Scientist: The target is the beta subunit of a C-deglycosylation enzyme from Microbacteriaceae.

Target sequence: MFDRYIIVEDTLRNVEGDDAVTGYAVDTRIGYYRGLGLSMVDFDLEVDGQPIPKDRITFRVHDTDYPATSLGDVYDDRWGFGEAATLIVDQPGGLASGEHEVHYHQRLRISYLPVPSQNDDTKVMSVAG

Starting nanobody, numbered sequentially like the target: QVQLVESGGGLVQAGGSLRLSCAASGIIYSIYEMGWYRQAPGKERELVAGIDIIIDVSYYADSVKGRFTISRDNAKNTVYLQMNSLKPEDTAVYYCAAMRLDEYQRDYWGQGTQVTVSS

Predicted complex (target, then binder):
Amino acid sequence: MFDRYIIVEDTLRNVEGDDAVTGYAVDTRIGYYRGLGLSMVDFDLEVDGQPIPKDRITFRVHDTDYPATSLGDVYDDRWGFGEAATLIVDQPGGLASGEHEVHYHQRLRISYLPVPSQNDDTKVMSVAG
Amino acid sequence: QVQLVESGGGLVQAGGSLRLSCAASGIIYSIYEMGWYRQAPGKERELVAGIDIIIDVSYYADSVKGRFTISRDNAKNTVYLQMNSLKPEDTAVYYCAAMRLDEYQRDYWGQGTQVTVSS
């Protein structure tokens, strides 16, 4: 029952590097009340209907960055319930100011479920001009 | 497929209590989680409490721990939210939510019940 919960509302923003916008970010929550080891977490992200390749996404939680492509190899860290994780997308120039649709699909491997737990969220959020 | 009906909302003084009910009907045999969200005007919908039916575990948002209790009547497919020591900031529309374990695994939502806590 974590659909509509897993995107943190109003967190879509551009990210700046040394003098240029290098991409954008959005904050997310885990859709499981116990939290989970990072190796059990998988997801897909779409922005304005376009799937974002995992090799352009950094997963940041409690100030630690992981390539989204290698979350499955992280056995010694966890994502806690209520703890925000930031998806940072590498995209020079970021997003245009105005409204964007973010679609986030989360798959969790929970040991007592026969299939992965799935939650799906879609939010329209603005990037400041 | 699943219908959720909330009841028990109303107006209550600060410090008072209310008990919300959510009855599930329809294709309910694979519901594995039920719970409560709330939404105040101008705010995002927030989790209040939930119960994992498979392992019989209840969980709560920090803002309601110690004041609210979620429970389930197994025979009636009904969950309850006992709300004690109510505060004006608990004023919101309260929504029941449920999750079925099927190939789509989508949430089902009730229409909501208004809770208003006066000072």

Nothing here is measured; all structures and effects on binding are model predictions.

Should Gly50Glu with Ile54Lys, both in the binder's CDR2, go into the affinity-maturation round?

Colleague: No; the pair is predicted to undermine binding severely. In the starting design, our first reference, Gly50 grazes the target's Met1 and Ile54 rests against its Tyr112. The mutant has no reliable docked position. Charges may suit these greasy contacts poorly, but neither substitution can be blamed alone.

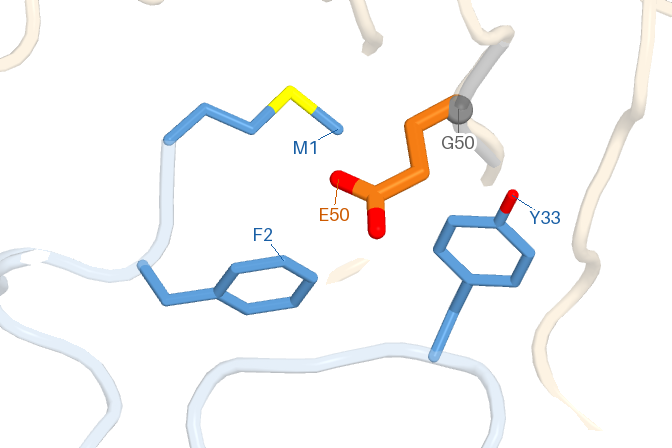
Gly50Glu laid onto the reference pose near Met1, Phe2 and Tyr33, with the old side chain gray, the new one orange and target residues blue. Only one of the repeated predictions is pictured each time, with dashes for its possible hydrogen bonds; the text counts only contacts that most of the models share.

Scientist: Verdict on Asp107Lys, in CDR3?

Colleague: Highly detrimental, by prediction. Asp107 hydrogen-bonds to the target's backbone at Met1, Phe2 and Asp3, despite the nearby negative charge of Asp3. Lysine might seem a better partner for that charge, yet the model cannot place the mutant with confidence. A carboxylate can accept hydrogen bonds from backbone amides and lysine cannot, which probably matters more.

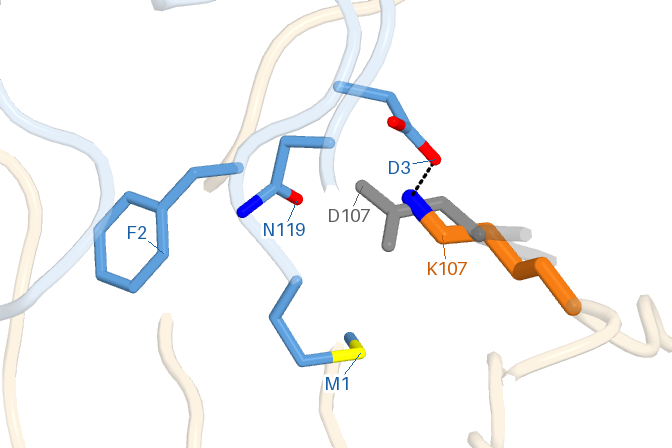
Asp107Lys with the target's Met1, Phe2, Asp3 and Asn119.

Scientist: Is Glu33Trp, in CDR1, an improvement or a regression over the reference?

Colleague: A large predicted regression. Glu33 lies against the target's Met1 and hydrogen-bonds to its backbone. With tryptophan, no dependable complex emerges. The bulky ring likely gives up that bond and crowds the start of the target chain.

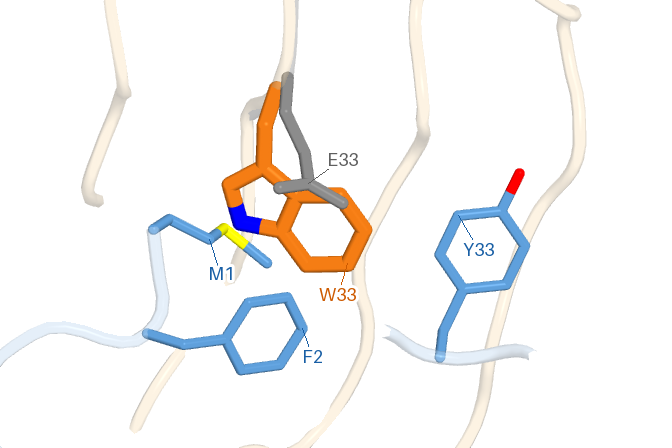
Glu33Trp laid onto the reference pose beside the target's Met1, Phe2 and Tyr33.

Scientist: Should Ala98Val, in CDR3, go into the maturation round?

Colleague: Yes; it is predicted to boost binding, and this mutant becomes the reference. Neither alanine nor valine keeps steady contact with the target. Nearby, the binder's Leu101 moves from the target's Pro114 to Leu113, and its Gln105 settles against the target's Gln118. The branched side chain may help indirectly by shaping the loop.

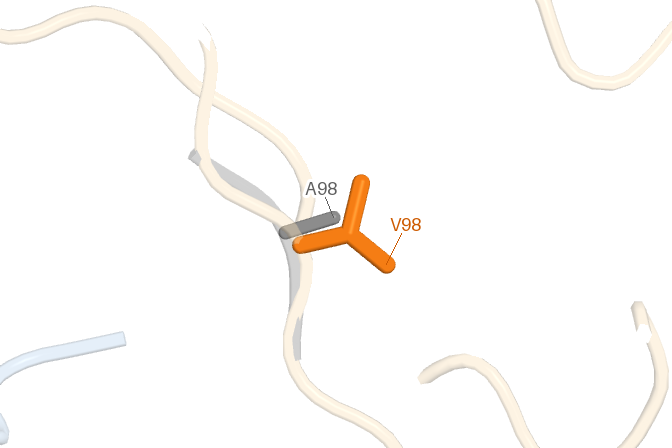
Ala98Val, with no target residue close enough to be drawn.

Scientist: Verdict on Asp107Ile?

Colleague: Strongly detrimental in the prediction. Asp107 here touches the target's Met1 and Asp3 and bonds to the backbone of Phe2 and Asp3. Isoleucine removes the like-charge pairing, but its side chain cannot hydrogen-bond, which may be why the docking becomes uncertain.

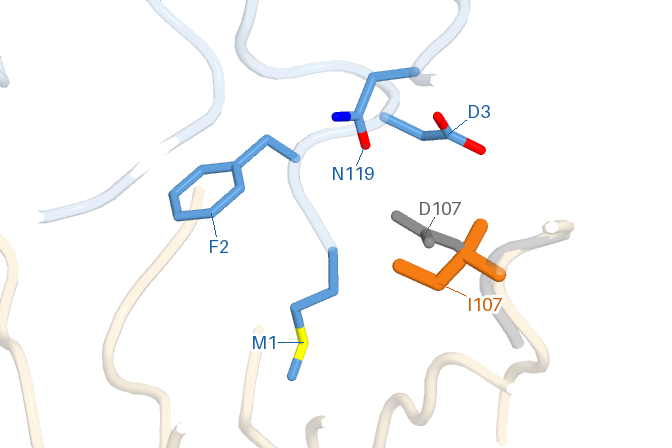
Asp107Ile with the target's Met1, Phe2, Asp3 and Asn119.

Scientist: Does Tyr59Leu, in CDR2, improve on the reference or regress?

Colleague: It regresses sharply in predicted binding. The binder's Tyr59 sits against the target's Met1, Phe2 and Tyr33, and the leucine mutant finds no convincing placement. Leucine is hydrophobic too, so that property alone appears insufficient on this background.

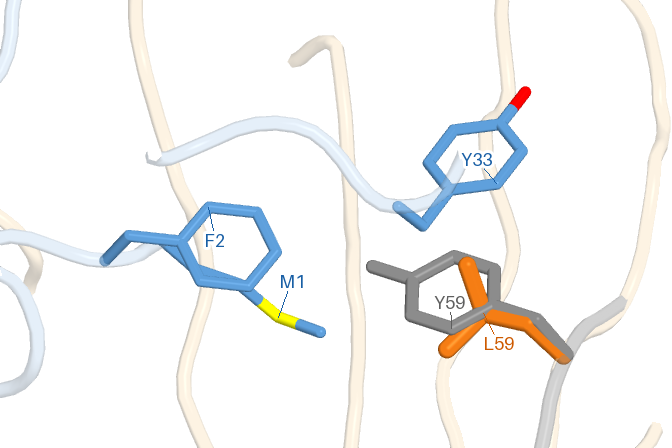
Tyr59Leu laid onto the reference pose near the target's Met1, Phe2 and Tyr33.

Scientist: Should Tyr32Phe in CDR1, together with Asp107Arg, go forward?

Colleague: No; expected binding falls steeply. The binder's Tyr32 leans on the target's Leu113, while Asp107 holds the backbone of Phe2 and Asp3. The mutant's arrangement is unresolved. Losing the carboxylate could suffice, given the other substitutions at 107, so the value of the tyrosine hydroxyl stays unknown.

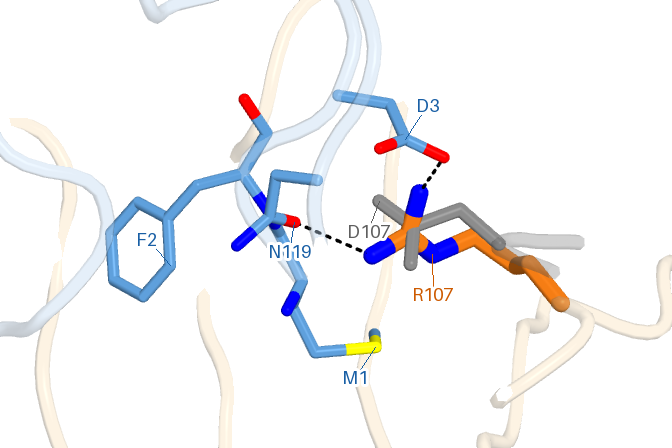
Asp107Arg with the target's Met1, Phe2, Asp3 and Asn119.

Scientist: Verdict on Ile54Phe?

Colleague: Very detrimental, as modelled. Phenylalanine keeps isoleucine's contact with the target's Tyr112 and also reaches Leu113. Elsewhere, the binder's Tyr32 gains a hydrogen bond to Ser117 and its Leu101 shifts back to Pro114, while framework residues Tyr37 and Trp109 lose the target's Tyr5 and Arg4, respectively. The larger ring may nudge the whole binder, though these contacts don't fully explain so large a drop.

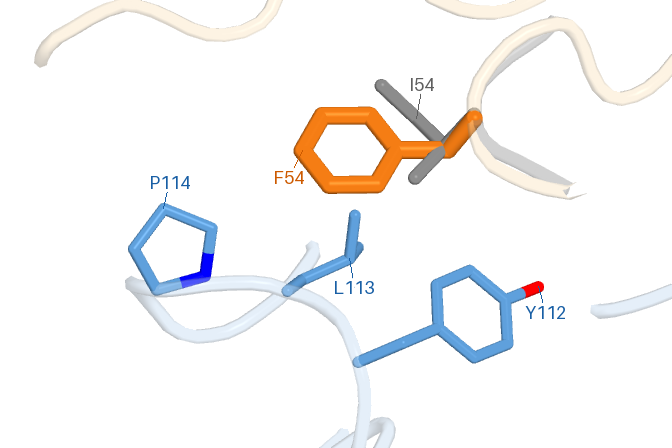
Ile54Phe with the target's Tyr112, Leu113 and Pro114.

Scientist: Is Asp52Val, in CDR2, an improvement or a regression?

Colleague: A major regression in computed binding. Asp52 touches the target's Tyr33 and Tyr112 and hydrogen-bonds to both. Valine is similar in size but has no polar group to offer their hydroxyls, a plausible reason why the model settles on no trustworthy complex.

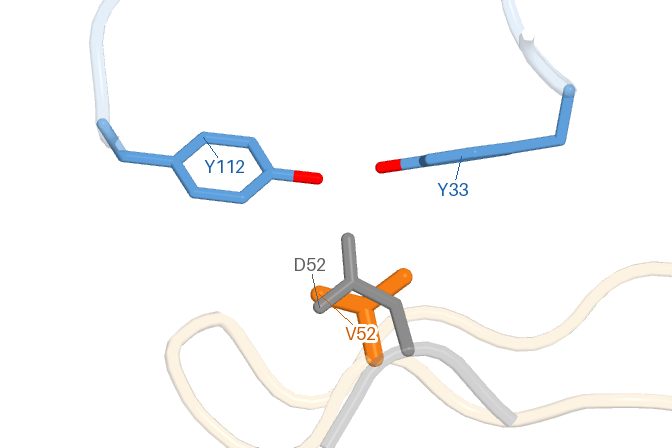
Asp52Val with the target's Tyr33 and Tyr112.

Scientist: Should Asp52Tyr with Val57Gly, also in CDR2, enter the maturation round?

Colleague: No; together they are predicted to weaken binding greatly, leaving the binder's position in doubt. Tyrosine may be too large for the spot where Asp52 meets the two target tyrosines, and glycine removes the side chain that Val57 sets against the target's Tyr33. Either could be responsible.

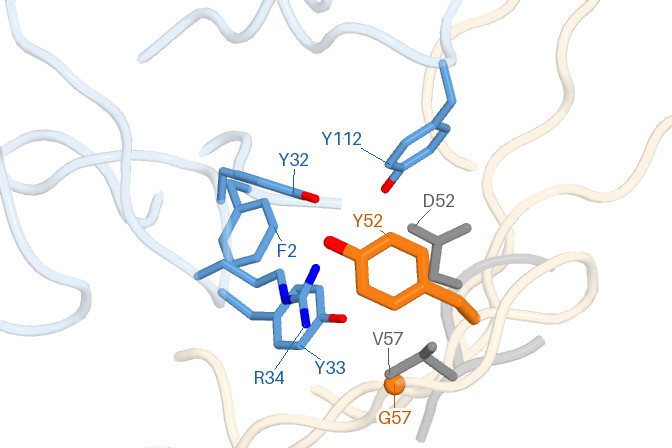
Asp52Tyr and Val57Gly with the target's Phe2, Tyr32, Tyr33, Arg34 and Tyr112.

Scientist: Verdict on Ile55Arg, in the same loop?

Colleague: Severely detrimental, the model predicts. Ile55 joins Ile54 against the target's Tyr112, whereas the arginine mutant cannot be docked reliably. A long, charged side chain is probably a poor replacement for compact hydrophobic cover on that ring.

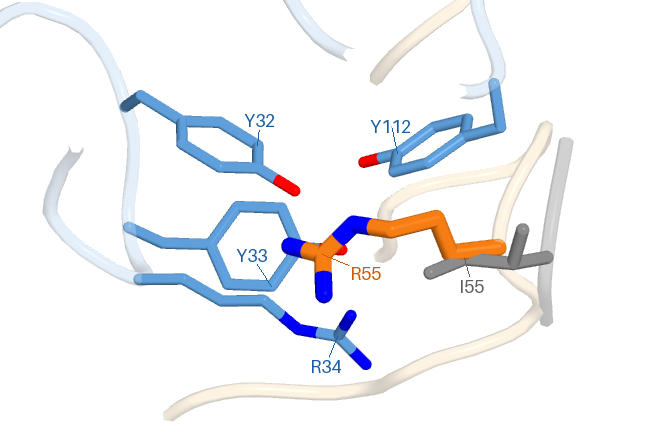
Ile55Arg laid onto the reference pose near the target's Tyr32, Tyr33, Arg34 and Tyr112.

Scientist: Is Met99Lys with Tyr104Thr, both in CDR3, an improvement or a regression?

Colleague: A predicted improvement, and the new reference. Met99 simply touches the target's Met1. Lysine keeps that contact, forms a salt bridge with the target's Asp3, and hydrogen-bonds to Asn119 and the backbone of Gln118. Position 104 has no lasting target contact before or after. The gain comes even though the binder's framework Glu44 loses its bonds to the target's Glu9 and Arg29. Lysine is the likelier contributor, but no mutant separates the two substitutions.

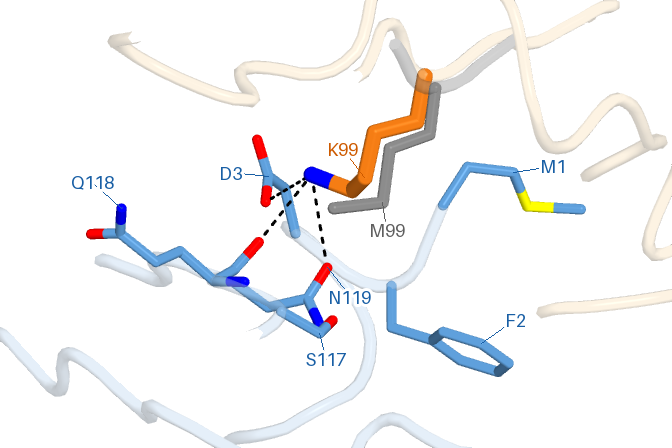
Met99Lys with the target's Met1, Phe2, Asp3, Ser117, Gln118 and Asn119.

Scientist: Should Val57Asp go into the maturation round?

Colleague: Optional; predicted binding is about the same, and the reference keeps valine. Aspartate retains the contact with the target's Tyr33, adds a hydrogen bond to it and forms a salt bridge with Arg34. The cost of stripping water from the charged groups may cancel those gains.

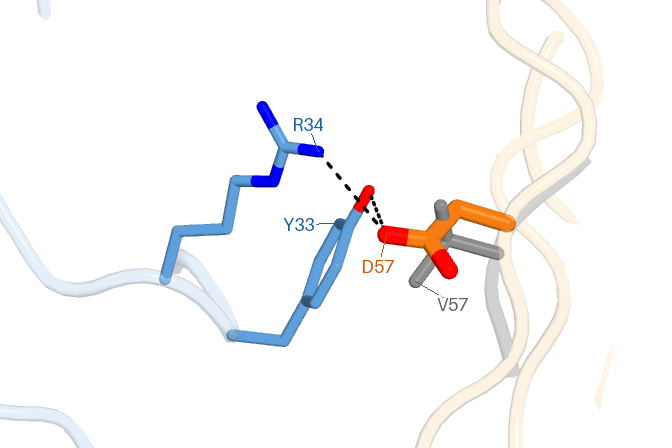
Val57Asp with the target's Tyr33 and Arg34.

Scientist: Verdict on Gly50Ile with Val57Trp?

Colleague: Detrimental, according to the prediction. Where glycine only brushes the target's Met1, isoleucine presses on Met1, Phe2 and Tyr33, and tryptophan extends position 57's reach from Tyr33 to Arg34. But the binder's Leu47 loses the target's Tyr5, and its Tyr59 loses Phe2. The added bulk may displace existing contacts, though I can't assign that to either substitution.

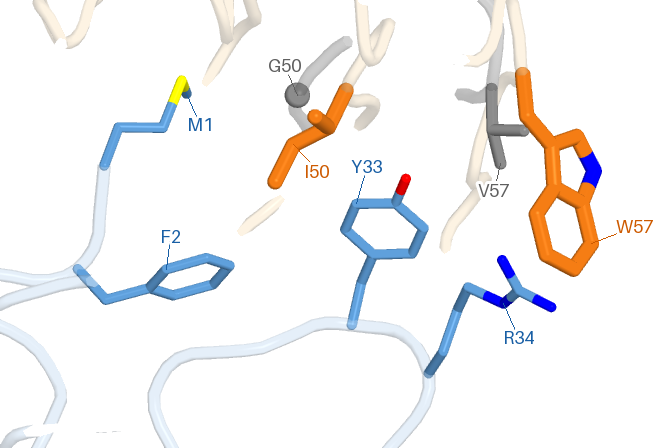
Gly50Ile and Val57Trp with the target's Met1, Phe2, Tyr33 and Arg34.

Scientist: Is Gly50Pro alone an improvement or a regression?

Colleague: A large regression in expected binding. Proline also reaches the target's Met1, Phe2 and Tyr33, while the binder's Leu47 loses Phe81. Every mutant that replaces Gly50 fares worse, which suggests this space is best left open. Proline may also distort the binder's strand.

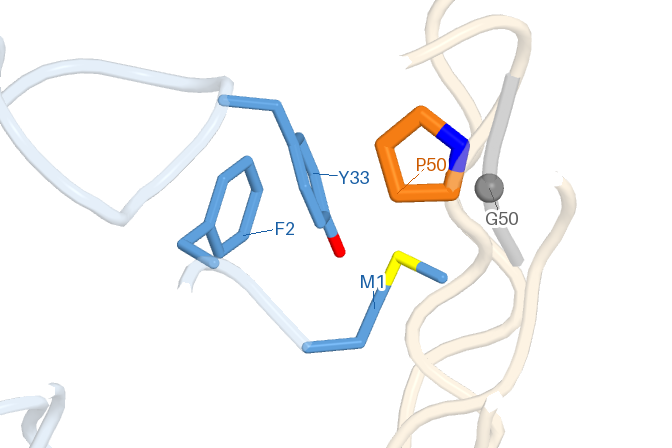
Gly50Pro with the target's Met1, Phe2 and Tyr33.

Scientist: Should Tyr59Val go forward?

Colleague: Yes; the model expects stronger binding, so this becomes the reference. Tyr59 contacts the target's Phe2 and Tyr33, whereas valine contacts Tyr33 and Phe81. The target's Tyr33 now touches and hydrogen-bonds to the binder's Glu33, giving up its bond to Asp52, and the binder's Tyr37 gains contact with the target's Arg4. Valine's short, branched shape may allow a fit that leucine doesn't, but the leucine mutant predates the substitutions at 99 and 104, so the comparison is imperfect.

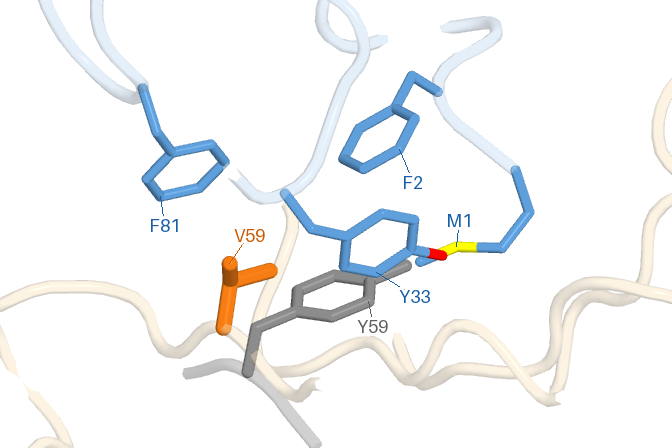
Tyr59Val with the target's Met1, Phe2, Tyr33 and Phe81.

Scientist: Verdict on Asp107Ala?

Colleague: Detrimental to predicted binding. Alanine loses aspartate's hydrogen bonds to the target's Phe2 and Asp3 and only skims Asp3. The binder's Tyr37 also lets go of Arg4, and its Leu47 of Met1 and Phe81. Relief from charge repulsion apparently doesn't repay the lost bonds.

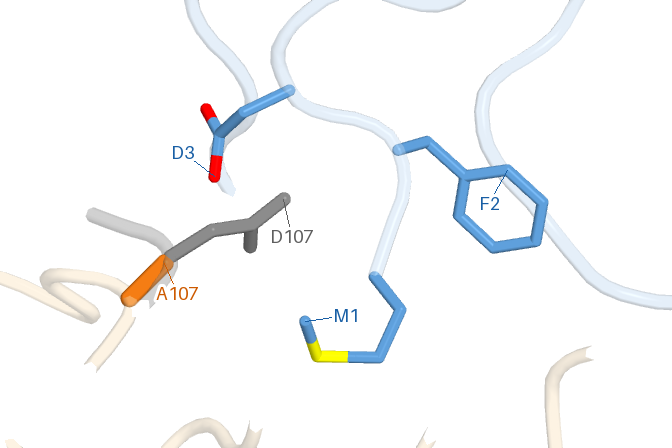
Asp107Ala with the target's Met1, Phe2 and Asp3.

Scientist: On this reference, is Asp107Ile an improvement or a regression?

Colleague: A predicted regression, though milder than on the earlier background. This time the mutant docks, perhaps because the intervening substitutions support it. Isoleucine touches the target's Met1 and Asp3 as aspartate does, but without the hydrogen bonds, and contacts shuffle around the target's residues 112 to 114. Filling the space seems not to be enough.

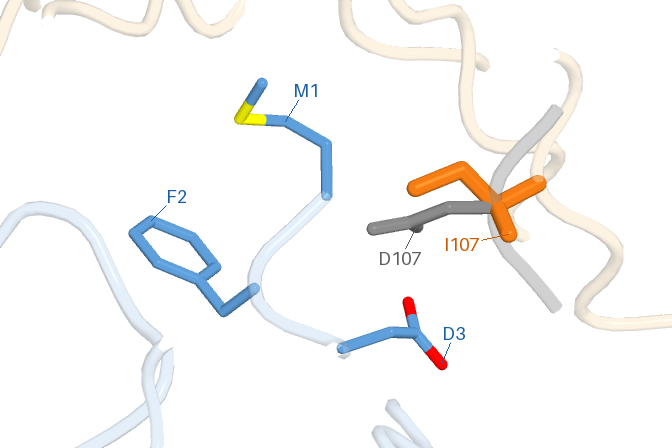
Asp107Ile with the target's Met1, Phe2 and Asp3.

Scientist: Which design is best overall?

Colleague: The one carrying Tyr59Val, Ala98Val, Met99Lys and Tyr104Thr. It is predicted to bind far better than the start, with a confidently modelled interface.

Its sequence is: QVQLVESGGGLVQAGGSLRLSCAASGIIYSIYEMGWYRQAPGKERELVAGIDIIIDVSVYADSVKGRFTISRDNAKNTVYLQMNSLKPEDTAVYYCAVKRLDETQRDYWGQGTQVTVSS

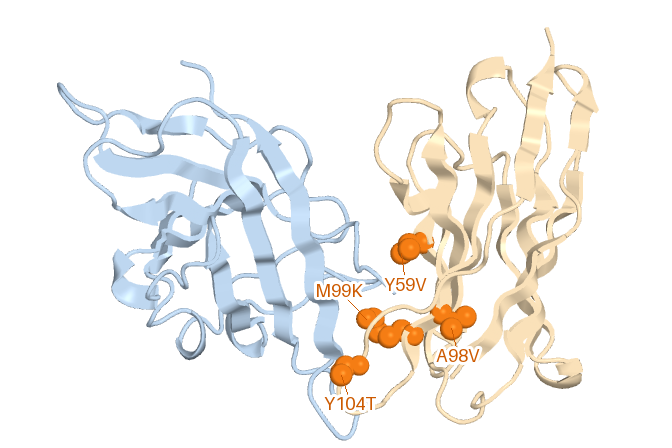
The whole final complex, with the target pale blue, the binder pale orange and side chains that differ from the start as orange spheres.

Scientist: What does this target want from a binder?

Colleague: The predictions favor a polar grip on the start of the target chain, Met1 to Asp3. The binder's Glu33 and Asp107 supply carboxylates that bond to its backbone, with Tyr37 and Leu47 helping from the framework. Lys99, introduced alongside Thr104, links the target's Asp3 to Gln118 and Asn119, and Val98 seems to support CDR3 indirectly.

Around the target's Tyr33 and Tyr112, they favor a small hydrogen-bond acceptor at binder position 52, aliphatic side chains at 54 and 55, valine at 59 and glycine at 50. Position 57 takes valine or aspartate about equally well.

They argue against replacing the carboxylates at 33, 52 and 107, adding bulk at 50 or 54, and putting positive charge at 55 or 107. Extra contacts alone are a poor guide, since several mutants gain them with no rise in predicted binding.